Nanobody recognition of a bacterial acyl carrier protein

A serine at the start of a helix, set between an aspartate and a leucine, is the landmark of bacterial acyl carrier protein. It is the conserved attachment point for the phosphopantetheine arm that carries acyl chains. Here the surface around it is the target of a 125-residue nanobody.

Target sequence: MNDQMSLSNEIQTKVNDLFIKGFEIPSEKLTPTASLYEDLGLDSLDAVDMLVHLEETFKIKVDGERLMEVRTLQNVYDLVAEVARNAGSETVAQHAPALTANV

Starting nanobody: QVQLVESGGGLVQAGGSLRLSCAASGRTFSINVMGWFRQAPGKEREFVAAIAWDSGGTYYADSVKGRFTISRDNAKNTVYLQMNSLKPEDTAVYYCAALVRRSDGSNPRARDRYWGQGTQVTVSS

Backbone model:
């Protein structure tokens, strides 16, 4: 099991858990192409709350402008992965791994 | 079990300013996000601004950026919307909304959404 597959699975698992438990969305609606607004029923306040959850869960910082670019569930996965990758390589002066902890 | 009460609406001339307040009250609760929506006659409710409660991060609709400022007072469970350079297009009923962490321990990630009753803002030309 390689680290990229473990990180991708961790991201999808944690994001899906947020949508299931935090927004009470049935797991069968969580397909990669599902539109956050039209298919999953979120509005802009929910999107801000989603961002708060993601930042806390993954220990990342996401520019609010990026929030307006996110339309599908797959976009959320990609955003988290991109931001976590950049934080791990760019912002850490010391030896702290960004998203390597076991879930 | 959480109540939101808006205040500060009224009539103002174009170019003027208003400050809205929204106080959340109730028994033990935790706010995750608060924000403002507005609804003009014959239009759908639209997002205006939100604030992430703990971090203080702010988010704005493009139509209000640079003119409106959202802020909060954590101790008072109150969110504010400072509205400057008001335009007739800002005329609407403004609604406070909050996402509050569900208090039962069975689902700590669930949020309950609460709405205020709304406050009228009228901007005359």
């Amino acid at each position: 099991m390689n680290d990229q597959m473990s990180l991708s699975n961790e991201i999808q698992t944690k994001v899906n858990d947020l949508f299931i438990k935090g927004f009470e969305i049935p797991s069968e609606k969580l397909t990669p192409t599902a539109s956050l607004y039209e298919d999953l029923g979120l509005d802009s306040l929910d999107a801000v709350d989603m961002l708060v959850h993601l930042e806390e869960t993954f220990k990342i910082k996401v520019d609010g402008e990026r929030l307006m670019e996110v339309r599908t569930l797959q976009n959320v996965y990609d955003l988290v992965a991109e931001v976590a990758r950049n934080a791990g390589s760019e912002t850490v002066a010391q030896h702290a791994p960004a998203l390597t902890a076991n879930v | 079990q959480v109540q939101l009460v808006e205040s500060g609406g009224g009539l103002v001339q174009a170019g003027g300013s208003l400050r809205l307040s929204c106080a959340a009250s109730g028994r033990t609760f935790s706010i995750n996000v608060m924000g403002w929506f507005r609804q003009a006659p014959g239009k759908e409710r639209e997002f205006v601004a939100a604030i992430a409660w703990d971090s203080g991060g702010t988010y704005y609709a493009d139509s209000v950026k640079g003119r409106f400022t959202i802020s909060r007072d954590n101790a008072k469970n109150t969110v504010y919307l400072q509205m400057n350079s008001l335009k007739p297009e800002d005329t609407a009923v403004y609604y406070c909304a909050a996402l509050v962490r569900r208090s039962d321990g069975s689902n700590p990630r669930a949020r309950d959404r609460y709405w205020g009753q709304g406050t009228q803002v009228t901007v005359s030309s």

All structures and binding outcomes described here are computational estimates, and none has been measured. Numbering runs sequentially along each chain and follows no antibody scheme. Each candidate is built on, and compared with, the best design so far, called the baseline. Changed residues always belong to the nanobody, and the partners they contact belong to the target.

The serine, S44, lies beside a hydrophobic strip formed by L45, V48 and L51, among the acidic D43, D46, D49 and E56. The starting nanobody covers this strip with V33, F37, Y59 and L99, while several arginines in its CDR3 loop pair with target carboxylates.

The first candidate, G35E+Y59N, is expected to reduce affinity greatly. In the baseline, G35 in CDR1 just grazes the target's L45, and Y59 in CDR2 rests against V48, L51 and G64. The candidate has no reliably modelled pose, so its contacts are unknown. A charge near the leucine and the loss of an aromatic ring are both plausible causes.

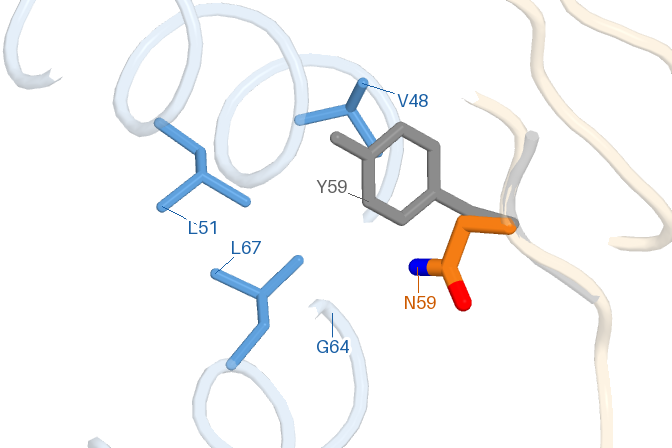
Y59N near target V48, L51, G64 and L67, with the variant laid onto the earlier pose, the old side chain in gray, the new one in orange and target residues in blue. The close-ups each come from a single predicted structure, whose polar contacts are dashed; the discussion ignores those that don't recur across predictions.

A97L+R109D comes out behind in the prediction. Leucine at CDR3 position 97 turns a marginal contact with the target's L45 into real packing. Aspartate at 109 still lies against K21 but gives up the arginine's salt bridge to D17. Placing one carboxylate near another may cost more than the added packing returns.

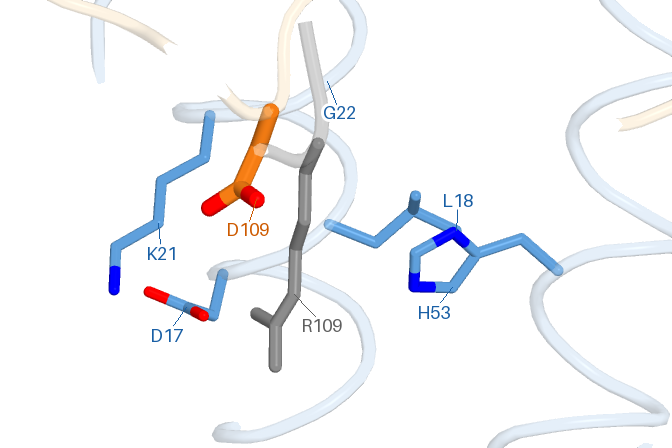
R109D with target D17, L18, K21, G22 and H53.

G35W alone brings a large predicted loss. The glycine sits at the edge of the target's L45, and with tryptophan in its place no dependable pose emerges. The likely reading is that this position has no room for a large ring.

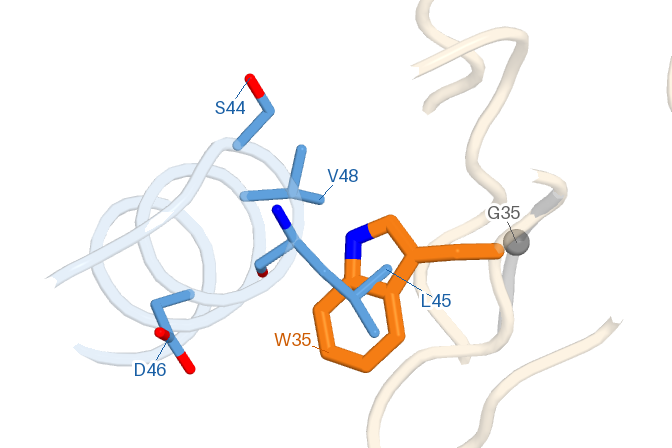
G35W near target S44, L45, D46 and V48, with the variant laid onto the earlier pose.

M34S+L99T is predicted to be neutral, and the baseline stands. Residue 34 in CDR1 hardly reaches the target's L45 in either form. Threonine at 99 in CDR3 gives up the leucine's packing on L45 but stays against D49 and hydrogen bonds to it. The pose shifts, and the nanobody's K65 finds target E65, while R109 loses its salt bridge to D17 and R111 its bonds to D49 and H53. These exchanges appear to cancel.

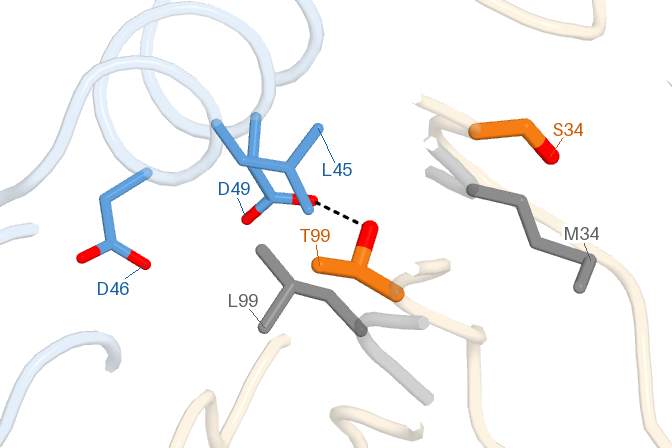
L99T and M34S with target L45, D46 and D49.

L99I+R101K is expected to enhance affinity. Isoleucine keeps the leucine's contacts with target L45 and D49, with its branch closer to the backbone. Lysine at 101 in CDR3 forms a salt bridge to E56, where the arginine had no stable partner. Either the new ion pair or a better hydrophobic fit could be responsible, and both changes enter the baseline.

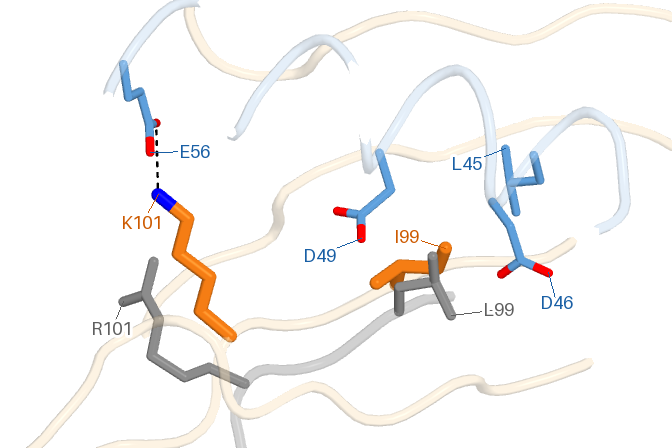
L99I and R101K with target L45, D46, D49 and E56.

V33A+R111K is a much poorer predicted binder. Valine in CDR1 spans the target's L45, V48 and D49, whereas alanine reaches only V48. Lysine at 111 in CDR3 preserves the salt bridge to D49 but loses the arginine's packing and hydrogen bond with H53. Both changes look conservative, yet each thins the interface, and retaining the charge does not rescue the pair.

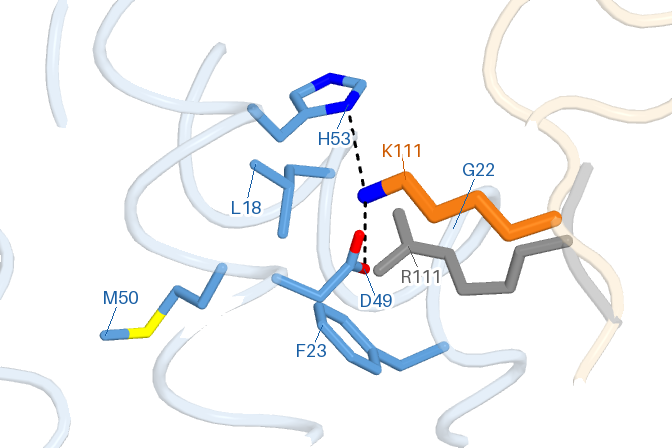
R111K with target L18, G22, F23, D49, M50 and H53.

Y59N+I99H is predicted to be strongly deleterious. In this baseline the tyrosine covers target V48, L51, G64, L67 and M68, a patch that asparagine only skims. Histidine at 99 keeps the packing on L45 and D49 and adds hydrogen bonds to D46 and D49. Those bonds may be poor compensation for uncovering a broad nonpolar surface.

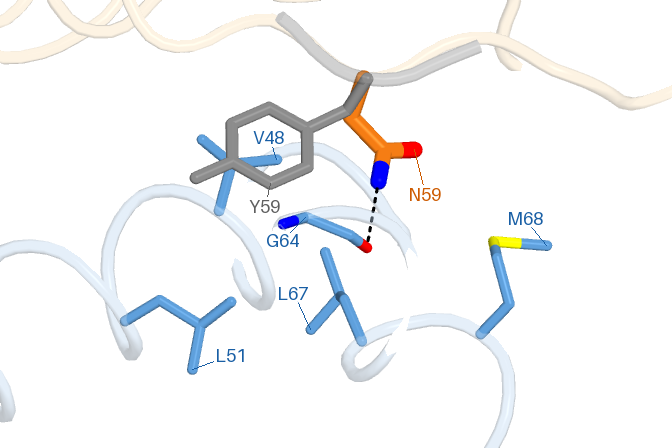
Y59N with target V48, L51, G64, L67 and M68.

N32R+R113G falls far behind in the prediction. Asparagine at 32 in CDR1 hydrogen bonds to the target's D49 and touches V52, while arginine there forms salt bridges to D49 and E56 and engages H53. Glycine at 113 in CDR3, however, abandons the salt bridges to D43 and D46 and the packing on L45. The nanobody's F37, Y59 and R111 also lose contacts. The emptied position 113 is the likelier culprit, though this pair cannot establish that.

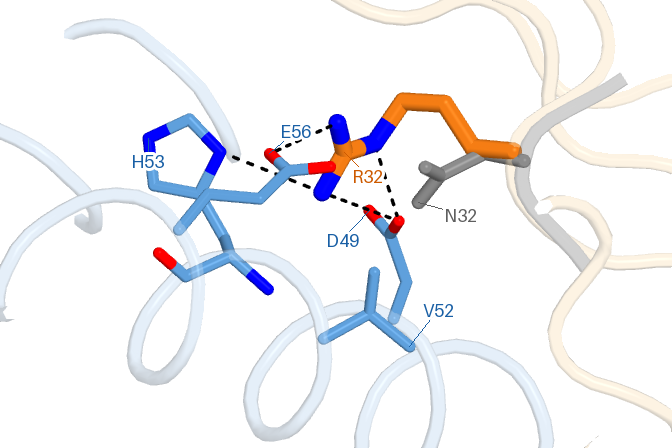
N32R with target D49, V52, H53 and E56.

R113Y gives a predicted gain and joins the baseline. Tyrosine trades the arginine's salt bridges for a hydrogen bond to the target's D43 and packing across D43, L45 and D46. Meanwhile the nanobody's R111 leaves H53, takes over the pairing with D46 and bonds to the backbone of G22. The gain belongs to this single change, and it suggests that a ring with a polar tip suits a leucine flanked by acids, especially when a neighbor can supply the charge.

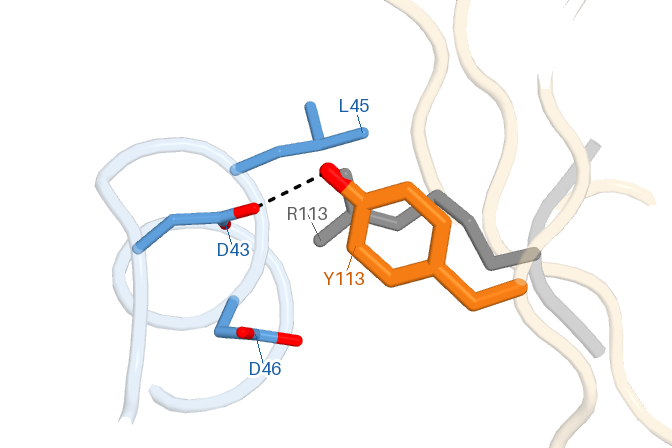
R113Y with target D43, L45 and D46.

M34R+Y59F is expected to reduce affinity sharply, and it yields no trustworthy pose. Phenylalanine keeps the ring that covers target V48, L51, G64 and L67 and lacks only the hydroxyl. Residue 34 has little contact with the target and usually points into a nanobody's core, where arginine would be disruptive. The result therefore does not show that the hydroxyl is needed.

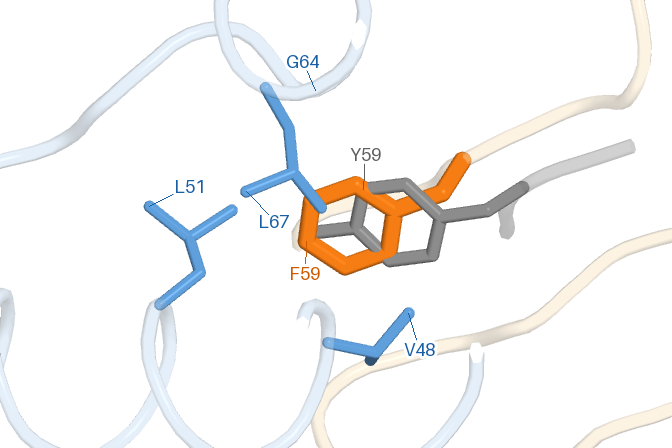
Y59F with target V48, L51, G64 and L67.

With Y59L+Y113V, the predicted loss is large. Leucine at 59 holds the target's V48 and reaches M68 but lets go of L51, G64 and L67. Valine at 113 scarcely meets L45 and cannot bond to D43, and the nanobody's N107 loses its hydrogen bond to the backbone of K21. Hydrophobicity alone seems insufficient at one or both of these tyrosine positions.

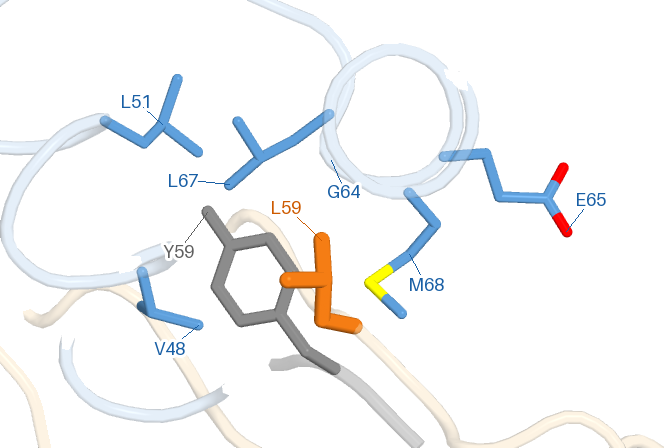
Y59L with target V48, L51, G64, E65, L67 and M68.

V33M, made on its own, is a far poorer predicted binder. The valine fits against target L45, V48 and D49, and with methionine the complex cannot be modelled with confidence. Together with the contacts that alanine lost, this suggests a snug space sized for a compact, branched side chain.

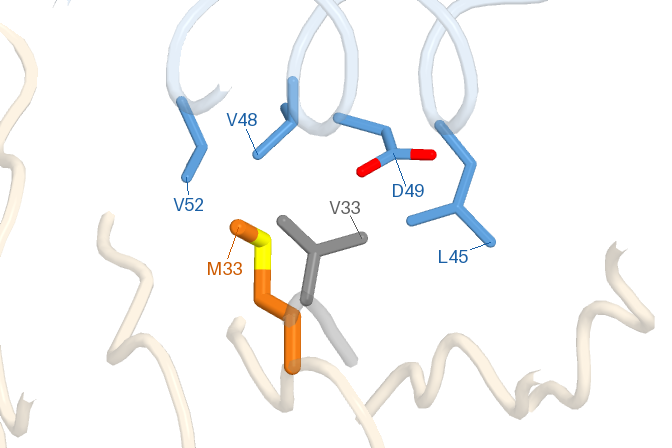
V33M with target L45, V48, D49 and V52.

M34W+R111N is predicted to be highly deleterious. Neither new residue keeps a lasting contact with the target. Little is surrendered directly at 34, but R111 had bridged D46 and D49, bonded to the backbone of G22 and lain against F23. The nanobody's N107 and R109 also lose their bonds to K21 and D17, so this flank of CDR3 appears to loosen. Tryptophan may additionally strain the core.

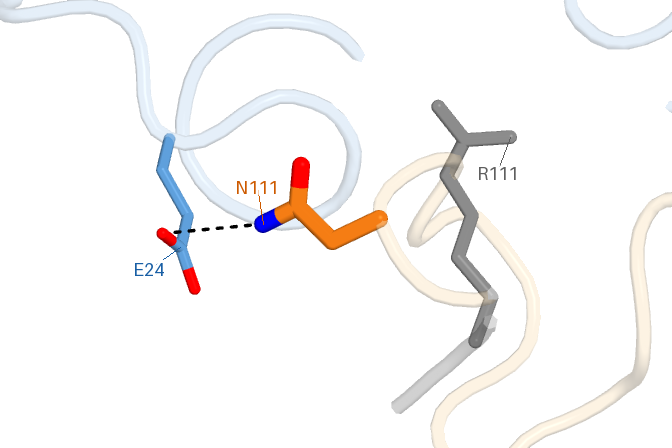
R111N near target E24, with the old binder laid onto the new pose.

I99S+N107D comes out far behind in the prediction. Serine hydrogen bonds to the target's D49 but lacks the isoleucine's packing on L45. Aspartate at 107 in CDR3 touches K21 without forming a salt bridge, and the bond to its backbone disappears. The nanobody's R109 now sits near the like charge of K21, and R111 slips from G22 and F23. Since threonine at 99 also left L45 in a neutral candidate, that lost packing may not be the whole explanation.

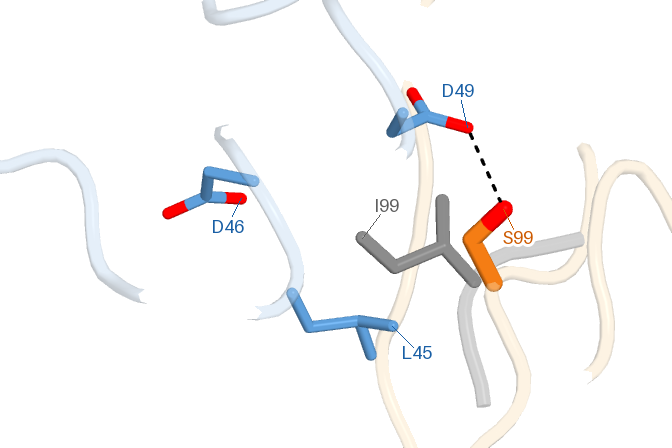
I99S with target L45, D46 and D49.

N32Q+Y113T is expected to lower affinity substantially. Glutamine loses the asparagine's hydrogen bond to target D49 and only brushes D49 and H53. Threonine retains just a faint contact with D46, apparently too short to stand in for tyrosine over D43 and L45. The nanobody's F37, F47 and Y59 pick up other contacts, which evidently do not make up the difference.

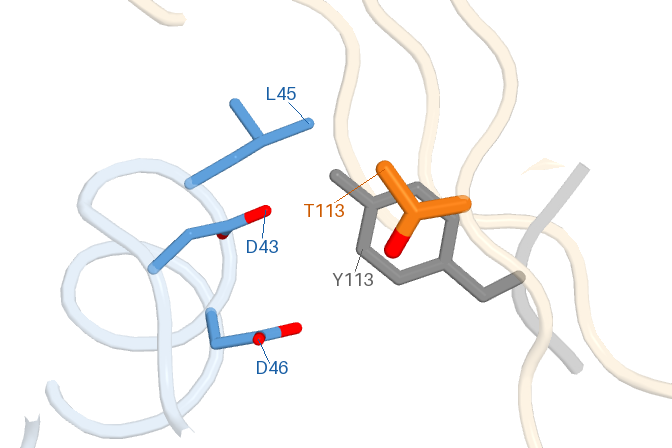
Y113T with target D43, L45 and D46.

N32R+R109Y is a better predicted binder and becomes the baseline. Arginine at 32 replaces a hydrogen bond to the target's D49 with salt bridges to D49 and E56, and it both packs against and bonds to H53. Tyrosine at 109 forfeits the salt bridge to D17 but spreads over D17, L18, K21 and H53, while the nanobody's Y113 eases away from D46. Neither change is isolated. Still, N32R made much the same contacts alongside R113G, which supports the view that the glycine caused that earlier loss.

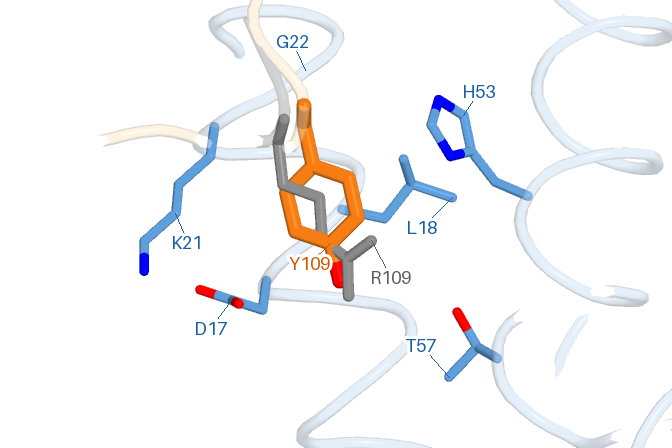
R109Y with target D17, L18, K21, G22, H53 and T57.

A97I+R111H brings a steep predicted loss. Isoleucine packs against the target's L45, as leucine did at 97. Histidine hydrogen bonds to D49 but reproduces neither the arginine's salt bridges nor its reach to G22 and F23. The pose moves, and the nanobody's R32 loses its hold on D49 and its bond to H53. A shorter, largely uncharged residue at 111 could explain this, as could crowding at 97.

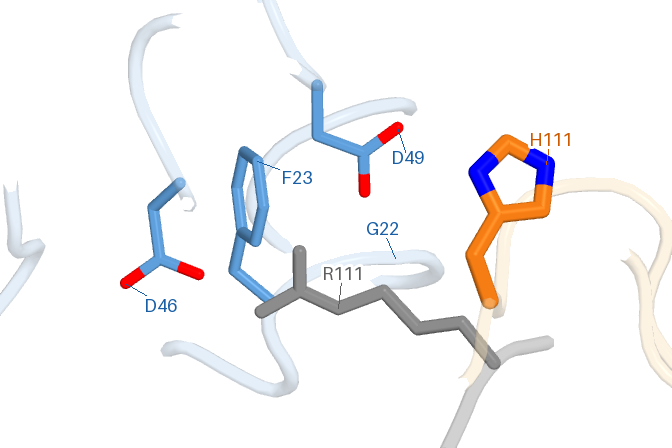
R111H with target G22, F23, D46 and D49.

G35R is expected to reduce affinity severely. Where glycine grazed the target's L45, arginine finds no stable partner, despite the nearby acids. The nanobody shifts, bringing V33 onto V52 and R111 onto H53, while R32 parts from D49. As with glutamate and tryptophan, the simplest inference is that a sizeable side chain does not fit here.

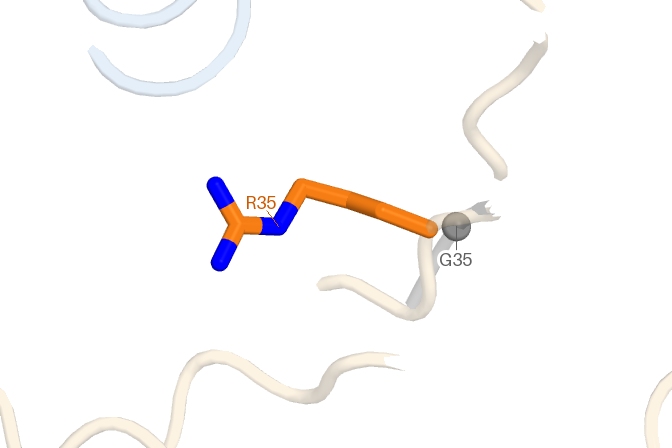
G35R, with the old binder laid onto the new pose and no target residue close enough to be drawn.

N107F+R111N is predicted to be strongly deleterious. Phenylalanine lies against the target's K21 but cannot hydrogen bond to its backbone. Asparagine at 111 makes a hydrogen bond to D49 in place of the arginine's network with G22, F23, D46 and D49, and the nanobody's Y109 lifts off D17. Both changes thus give up well-placed polar interactions.

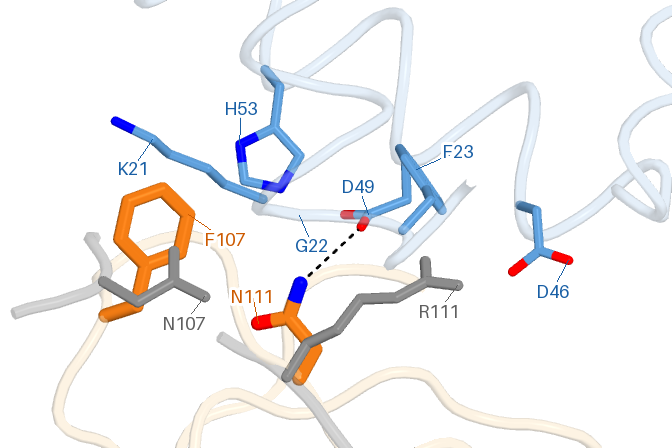
R111N and N107F with target K21, G22, F23, D46, D49 and H53.

The best design overall carries N32R+L99I+R101K+R109Y+R113Y. It comes out far ahead of the starting nanobody in the prediction, and its interface is modelled with confidence.

Final nanobody: QVQLVESGGGLVQAGGSLRLSCAASGRTFSIRVMGWFRQAPGKEREFVAAIAWDSGGTYYADSVKGRFTISRDNAKNTVYLQMNSLKPEDTAVYYCAAIVKRSDGSNPYARDYYWGQGTQVTVSS

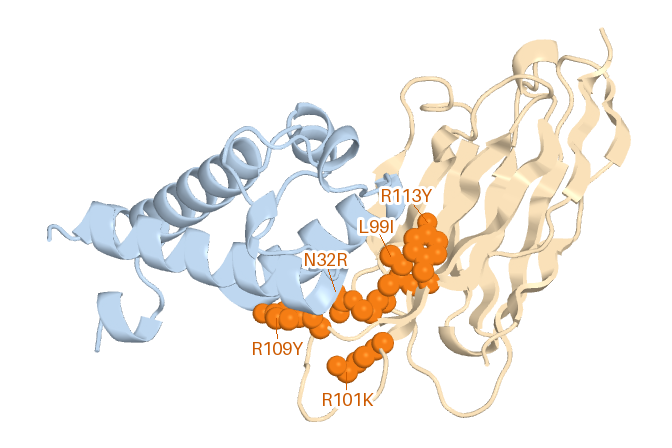
The whole final complex, with the target in pale blue, the nanobody in pale orange and side chains that differ from the start as orange spheres.

The predictions favor a binder that covers the target's hydrophobic strip closely. Around L45, that means compact valine at 33 and a residue such as isoleucine at 99, with framework F37 alongside, F47 against S44 and glycine retained at 35. Tyrosine is favored at 59, over V48, L51, G64 and L67, although its replacements were only tried with other changes.

For the target's acids, the predictions favor long cationic side chains in particular places: R111 toward D46 and D49, and R32 toward D49 and E56. Every candidate that replaces R111, even with lysine, falls far behind, though always with a second change present. K101 is carried along, but its salt bridge is absent from the final model. Where charged and nonpolar surfaces mingle, tyrosine is favored over arginine, clearly at 113 and more tentatively at 109, while N107 secures the backbone of target K21.

The changes to avoid, on these predictions, are bulk at 35, a longer side chain at 33, small residues at 113 and shorter ones at 111. Large replacements at 34 or 97 and acids at 107 or 109 are also suspect, since they appear only in candidates with predicted losses.